Side-chain replacements in a nanobody against a GFA family protein

The target was a GFA family protein from Alphaproteobacteria: MSELQLDGGCLCGAVRFECRSKVLNAYKCHCRECQQSSGGGFMGVMWVHDRGFRFVKGEPKFHMSVPSAGRELHRGFCADCGATVIVRNTAAKGLLFIVPSALDDPSVFAPRMEIWTGRAYGWDLIDATTPTFEGQPSDQEMLSFATF

The starting binder was this nanobody, numbered sequentially: QVQLQESGGGLVAAGGSLRLSCAASGNTENINAMGWYRQAPGKERELVASINSLRYAHYADSVKGRFTISRDNAKNTVYLAMASLKPEDTAVYYCAAAVVEVDEEDGTILEVSDYWGQGTQVTVSS

Predicted starting complex, target first:
């Protein structure tokens, strides 16, 4: 697995980042908070090494929540335009989650899983060819997909 | 600490079939995924297919419907059944295994270590 250059930012350009990392995991999350924070039926998530990531212009503001899975999440968004760019899980300090819509080239996003599909709305079709999980996968299930 | 040995490459006519095998040895209990990459002359190495410890498989678009990956966990062996081969499938095929190192206290992924075989040539003649 090769490291990628994963550069991006918010809609208005006030927040910019650079990232060089392997993509440690990638999935669509259909949980209610991901629906509300993205404004769509799901949020795309890409795991990267935090050590490979830096902001090069501006910084996002963060909103903290504790979803039903019990993990504290900090969703970083641009204060000027509202675009979500990253998510941090405080329990996993070496990892950073990039939202694929923030990438300059979002076509690199290749989801390996769809999670929380039990919360998916009927108008939000699930890709039947991708492994699906109705709720939060176990840690071992998440790790099984962390190697592509 | 993981050694990979490929076999099954060779010369085949277009439309033909081959089956690649890759046996893992050494410290194999921590292998999280196994797969196949290929590199054609003048091109970058690309993922062909992978299969994880839960036996979920992923395929490159260019091989979907023609190639099948499978895994025998008891033998630590991965297979690639290749059918309907085309001249553009000509490449050196590399077996790969991935080991995920996690922080035992918080479950953070510390590193993903890749292990590679020496490669086996597949040549598809027109």
């Amino acid at each position: 697995m090769s490291e990628l250059q994963l550069d991006g930012g918010c809609l208005c350009g006030a927040v910019r980042f650079e990232c060089r990392s392997k993509v440690l995991n990638a999935y669509k999350c259909h949980c209610r908070e991901c629906q509300q924070s993205s404004g769509g039926g799901f949020m795309g998530v890409m795991w990267v090494h935090d050590r490979g990531f830096r902001f090069v212009k501006g910084e996002p503001k963060f909103h903290m929540s504790v979803p039903s899975a019990g993990r504290e999440l900090h969703r970083g968004f641009c204060a000027d335009c509202g675009a979500t760019v990253i998510v941090r899980n405080t329990a996993a300090k070496g990892l950073l989650f990039i939202v694929p819509s923030a990438l300059d080239d979002p076509s690199v996003f290749a989801p390996r899983m769809e999670i929380w599909t039990g919360r998916a709305y009927g108008w939000d079709l699930i890709d039947a060819t991708t492994p699906t999980f109705e709720g939060q996968p176990s840690d071992q299930e998440m790790l099984s997909f962390a190697t592509f | 600490q993981v050694q990979l040995q490929e076999s099954g490459g060779g010369l085949v006519a277009a439309g033909g079939s081959l089956r690649l095998s890759c046996a893992a040895s050494g410290n194999t209990e921590n292998i999280n995924a196994m797969g196949w990459y290929r590199q054609a002359p003048g091109k970058e190495r690309e993922l062909v297919a992978s299969i994880n410890s839960l036996r979920y498989a992923h395929y490159a678009d260019s091989v979907k419907g023609r190639f099948t990956i499978s895994r025998d966990n008891a033998k630590n062996t991965v297979y690639l059944a290749m059918a309907s081969l085309k001249p553009e499938d000509t490449a050196v095929y590399y077996c790969a295994a991935a080991v995920v190192e996690v922080d035992e206290e918080d479950g953070t992924i510390l590193e993903v270590s890749d292990y590679w075989g020496q490669g086996t040539q597949v040549t598809v003649s027109s």

The structures and binding effects described here, however plausible, were computed rather than measured.

The first variant was N52S/S53R, in the binder's CDR2 loop. Asn52 had hydrogen-bonded to the backbone of target Ser144, and Ser53 had bonded to the same residue. Introduced into the starting design, the pair impaired predicted binding. No reliable pose emerged, possibly because a shorter side chain at 52 and a much longer one at 53 could not preserve those bonds. The starting design remained the parent, the best design so far.

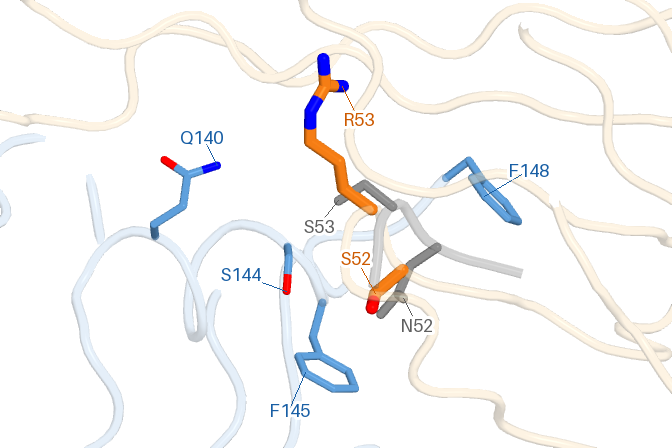
N52S/S53R near target Ser144 and Phe145, with old side chains gray, new ones orange and target residues blue. These views use one predicted model apiece and draw its polar contacts as dashes; the text counts only contacts that most of the models share.

N52D/L110I combined a change at Asn52 with one at CDR3 Leu110, whose backbone bonded to target Arg51. Following these replacements, the modelled complex was far less stable, and its geometry was uncertain. Aspartate lacks the hydrogen-bond donor of asparagine, which may have mattered, although the two edits could not be separated.

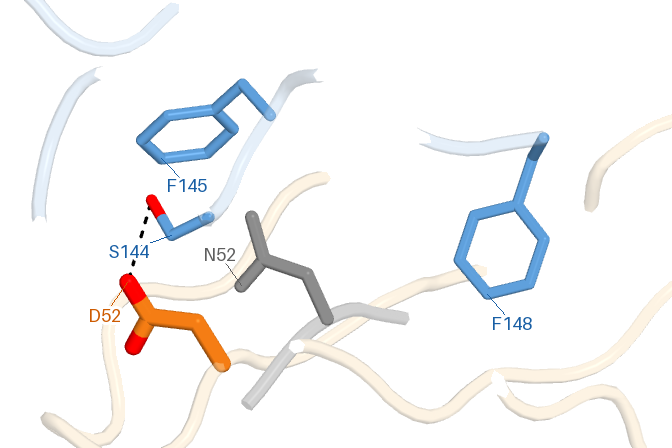
N52D beside target Ser144, Phe145 and Phe148.

S50Y/S53H replaced two CDR2 serines, one lying against target Phe148 and the other bonded to target Ser144. With these changes, the binder was predicted to grip the target far worse and could not be placed with confidence. Rings may have been too bulky for one or both sites.

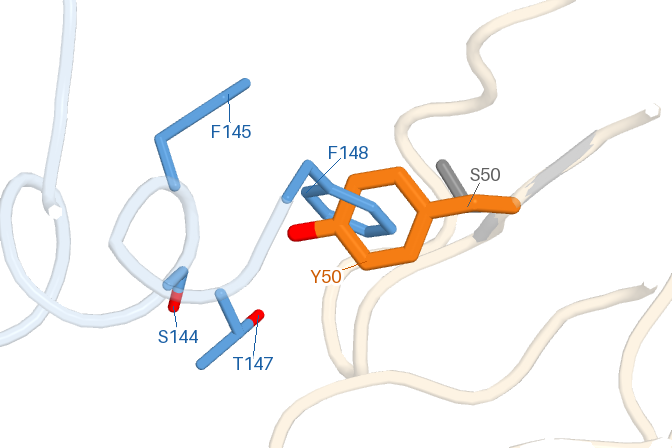
S50Y overlaid on the parent pose, near target Thr147 and Phe148.

D106M/D114F removed two negative charges from CDR3. Asp106 had only grazed target Ala91 and Lys93, whereas Asp114 had bonded to the backbone of target Met1 and formed a salt bridge with Lys22. Predicted affinity worsened greatly, leaving no dependable structure. Lost polar contacts or the bulk of the new side chains could have been responsible.

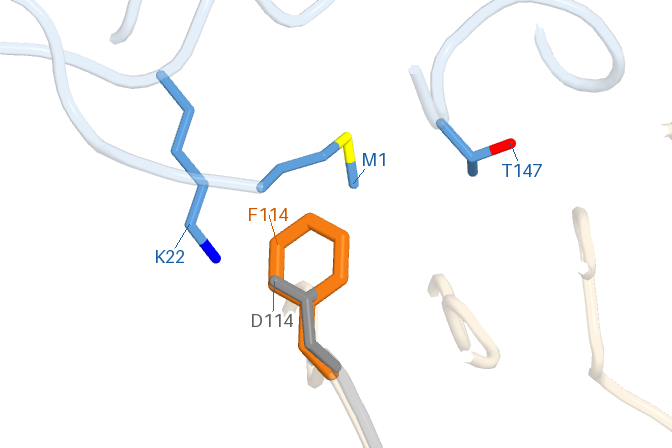
D114F overlaid on the parent pose, near target Met1, Lys22 and Thr147.

Y56L changed a single CDR2 residue, a tyrosine resting on target Pro131 and Phe145. The computed verdict on binding was much worse, with no settled pose. Aromatic rings stack well against proline and phenylalanine, and leucine, though hydrophobic, probably could not supply the same broad, flat surface.

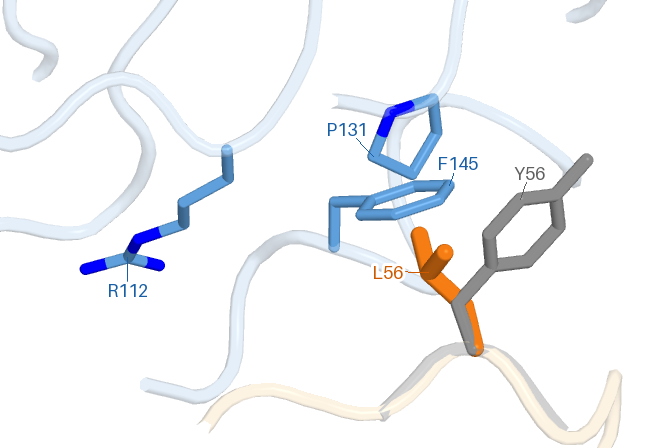
Y56L overlaid on the parent pose, near target Pro131 and Phe145.

N52W put tryptophan in place of the asparagine bonded to the backbone of target Ser144. Swapped into the parent, it severely impaired predicted binding, and the interface became ill defined. Because the edit stood alone, it implicated position 52 directly: a large ring apparently could not substitute for the small amide.

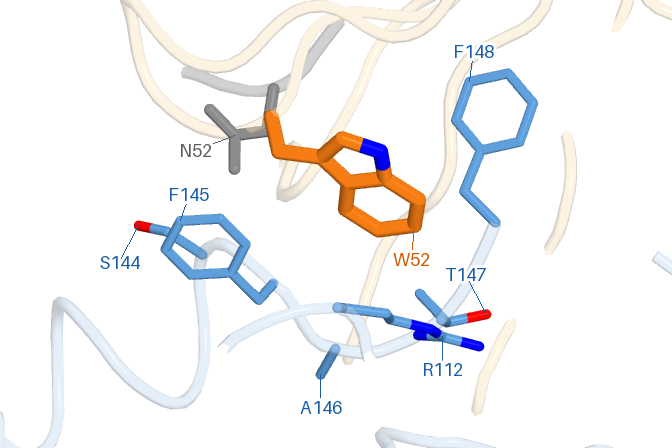
N52W beside target residues Ser144 to Phe148.

Y56R/I109G altered Tyr56 together with CDR3 Ile109, which nestled against target Trp47, Leu95 and Leu143. The resulting complex was predicted to be far less stable and had no trustworthy pose. Arginine placed a charge at a nonpolar site, while glycine removed a hydrophobic side chain altogether; either might have sufficed.

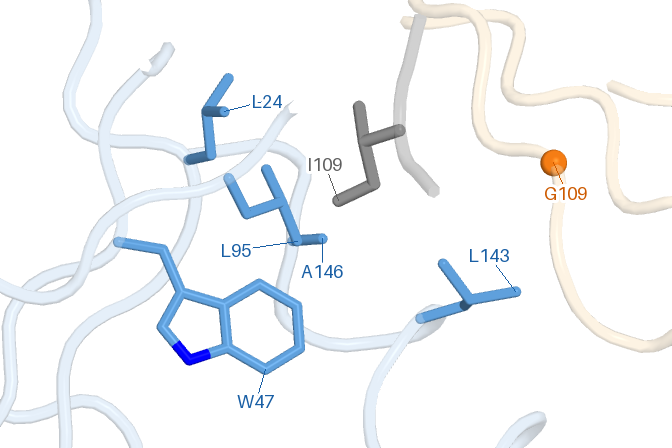
I109G overlaid on the parent pose, near target Trp47, Leu95 and Leu143.

N52H/L110Y introduced rings at the binder positions that bonded to target Ser144 and Arg51. This variant gripped the target far worse in the prediction, and its contacts could not be assigned. Histidine may have failed to reproduce the geometry of the asparagine bond, though the tyrosine could also have contributed. The parent was still unchanged.

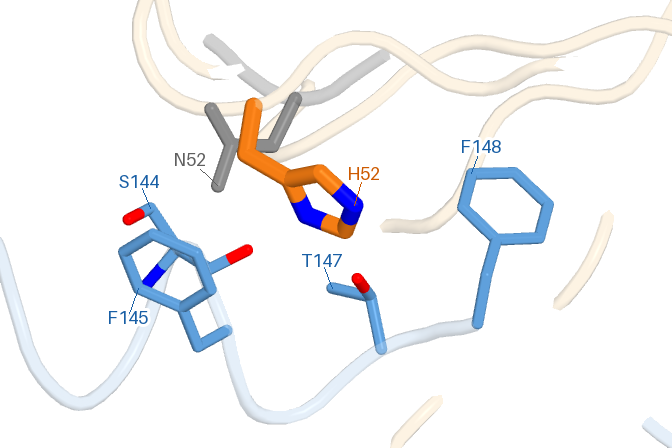
N52H beside target Ser144, Phe145 and Phe148.

N32T/G107Y involved CDR1 and CDR3. Asn32 had bonded to the backbone of target Leu143 and touched Thr147, while Gly107 had no consistent contact. Predicted affinity improved, and the variant became the parent. Thr32 now packed against target Leu143, which Tyr107 also brushed, although binder Leu110 lost its bond to target Arg51 and binder Val112 its contact with Met1. Extra nonpolar surface around Leu143 may have outweighed these losses, but neither edit could be credited alone.

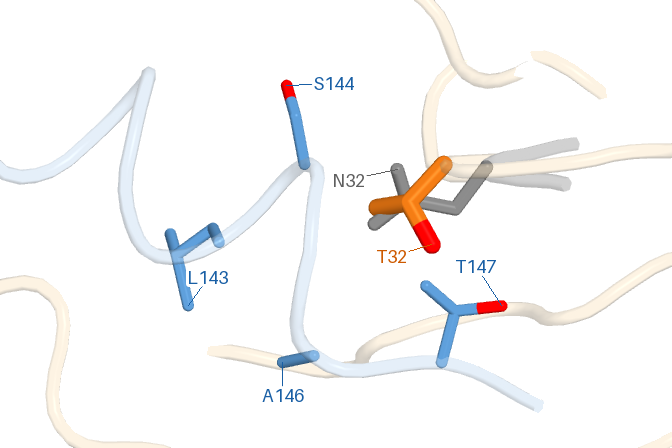
N32T beside target Leu143, Ser144, Ala146 and Thr147.

L110I was next made by itself, at a leucine that now scarcely reached target Arg51. Binding was computed to improve, and the replacement was carried forward. Ile110 only skimmed target His49 and Arg51, but binder Glu111 gained a salt bridge to target Lys22, and Val112 again met target Met1. The β-branched side chain may therefore have acted by shaping the loop. This also cast suspicion on Asp52 in the earlier N52D/L110I variant, although that had a different parent.

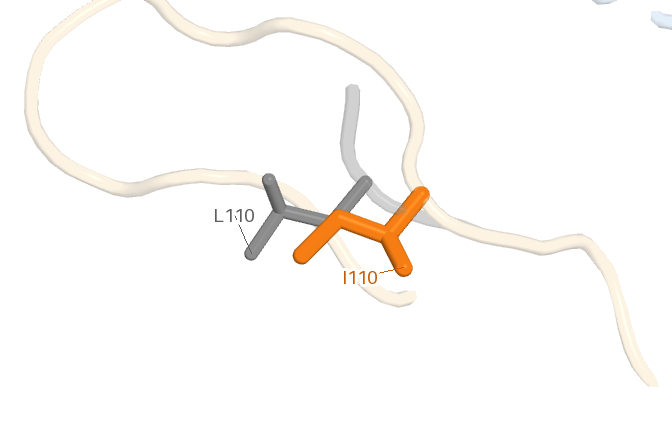
L110I, with no target residue close enough to be drawn.

A33T/N52L changed a CDR1 alanine lying against target Thr147 and Phe148, along with Asn52. In the parent, these replacements sharply impaired predicted binding and left the pose unresolved. Leucine could not donate a side-chain hydrogen bond to target Ser144, and threonine may have crowded the space that alanine had filled.

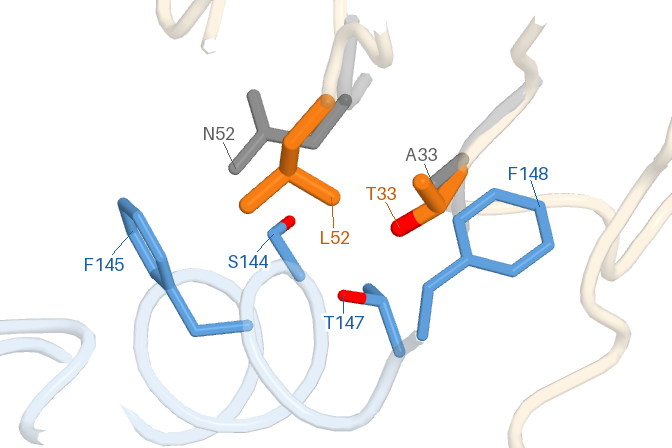
A33T/N52L overlaid on the parent pose, near target Ser144, Thr147 and Phe148.

I109L/S113D lay in CDR3, where Ile109 now touched target Leu24, Trp47 and Leu143, and Ser113 made no lasting contact. Following the change, the modelled complex was more stable, and it became the parent. Leu109 kept those partners and added target Ala146, while Asp113 found no steady partner. Elsewhere, binder Leu54 reached target Phe145, and binder Thr108 traded contact with target Gly94 for a bond to the Ala91 backbone. Leucine may have fitted the hydrophobic patch better, though an effect of the added charge was not excluded.

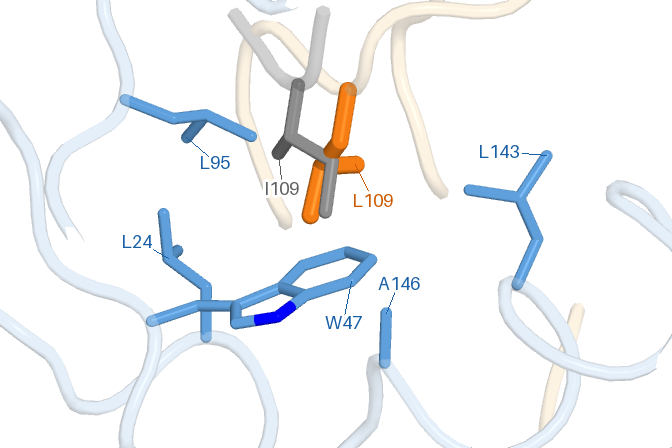
I109L among target Leu24, Trp47, Leu143 and Ala146.

T32F replaced a threonine that by then lay against target Ser144 and bonded to the backbone of Ala146. With phenylalanine there, the binder was expected to grip far worse, and no convincing pose was found. A site so close to the target's main chain probably had too little room for a ring, which also offered no hydrogen-bonding group.

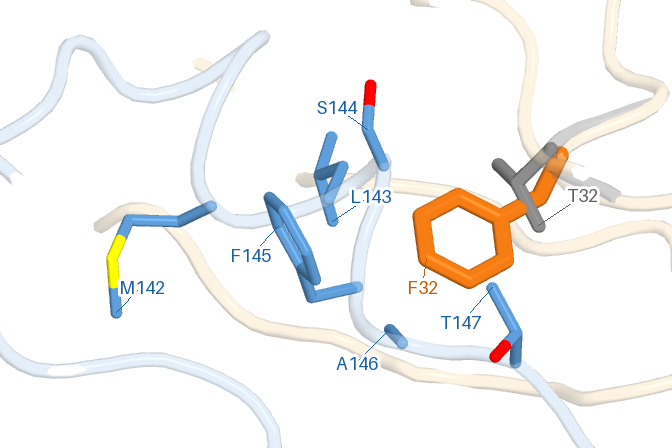
T32F overlaid on the parent pose, near target Leu143, Ser144 and Ala146.

E111D/D114V altered two acidic CDR3 residues. Glu111 had formed salt bridges with target Lys22 and Arg51 and a hydrogen bond with His49; Asp114 had touched target Met1 and bonded to its backbone. Predicted affinity improved, and both replacements were retained. Asp111 gave up Arg51 but held Lys22 and His49, now also packing against the histidine, and Val114 lay against target Met1 and Phe148. Binder Asp113 acquired a salt bridge to Lys22, and Thr32 touched target Leu143. A compact hydrophobic residue at 114 plausibly suited its nonpolar neighbours while nearby acids served the lysine, but the individual contributions were unknown.

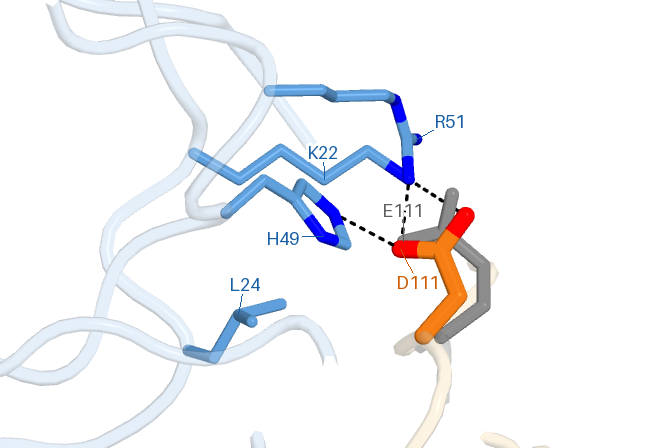
E111D near target Lys22, His49 and Arg51.

L54Q/Y56S made CDR2 more polar. Leu54 had rested on target Glu141, Ser144 and Phe145, and Tyr56 on Pro131 and Phe145. Computed binding was much worse, and the binder's placement was unreliable. Both replacements probably withdrew nonpolar cover from target Phe145, consistent with the result for Y56L.

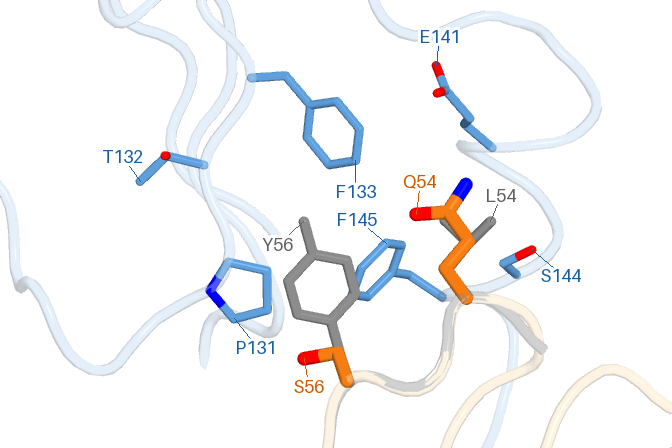
L54Q/Y56S overlaid on the parent pose, near target Pro131, Glu141 and Phe145.

D113N neutralized the binder aspartate paired with target Lys22. This replacement left predicted binding essentially unaltered, and the parent was kept. Asn113 made only glancing contact with the lysine, so the salt bridge seemed dispensable, perhaps because binder Asp111 already paired with that residue.

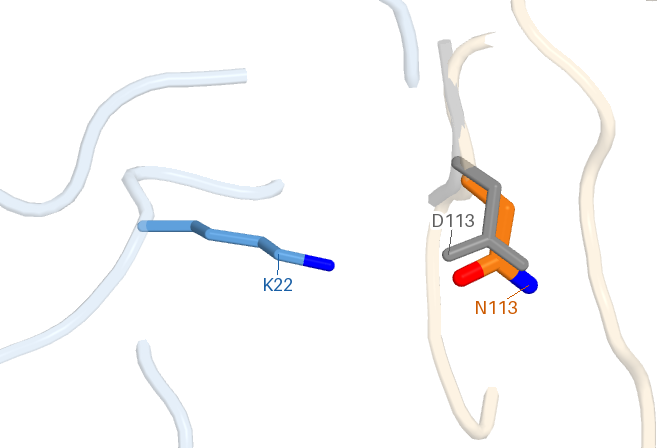
D113N beside target Lys22.

T32N/L109I restored two starting residues. Thr32 had engaged target Leu143, Ser144 and the Ala146 backbone, and Leu109 had touched target Leu24, Trp47 and Leu143. The reverted complex was predicted to be far less stable, and the parent stood. Asn32 bonded to the Leu143 backbone without the threonine's packing, and Ile109 lost Leu24; contact with target Ala146 passed from binder Val112 to Val100. At least one of Thr32 and Leu109 thus appeared important to the fit.

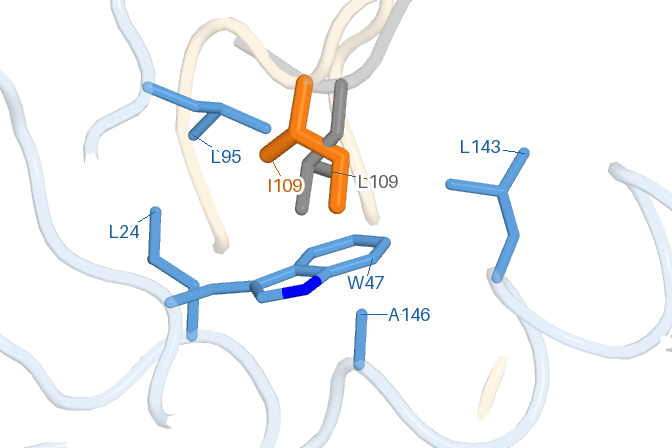
L109I among target Leu24, Trp47, Leu143 and Ala146.

The best design was therefore the parent established by E111D/D114V. It carried N32T/G107Y/I109L/L110I/E111D/S113D/D114V, had a confidently modelled interface and was predicted to bind far better than the starting nanobody.

Its sequence was: QVQLQESGGGLVAAGGSLRLSCAASGNTENITAMGWYRQAPGKERELVASINSLRYAHYADSVKGRFTISRDNAKNTVYLAMASLKPEDTAVYYCAAAVVEVDEEDYTLIDVDVYWGQGTQVTVSS

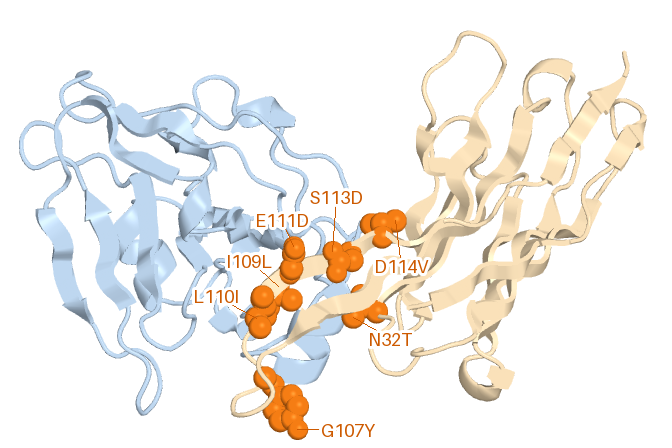
The final complex, with the target pale blue, the binder pale orange and side chains that differ from the start as orange spheres.

Overall, the predictions favored a binder fitted closely to the target's C-terminal stretch, Leu143 to Phe148. On the binder, this meant a compact threonine at 32, small residues at 33 and 50, Asn52 and Ser53 bonded to target Ser144, and Leu54 and an aromatic residue at 56 covering target Phe145. In CDR3, the favored combination placed leucine at 109 against target Leu24, Trp47 and Leu143, isoleucine at 110, an acid at 111 facing target Lys22 and His49, and valines at 112 and 114 against target Met1. Charge at 113 appeared optional. The clearest things to avoid were large rings at 32 or 52 and loss of the ring at 56. Every variant that replaced Asn52 or Ser53, or stripped hydrophobic surface from 54 or 109, was also disfavored, although most of that evidence came from paired replacements.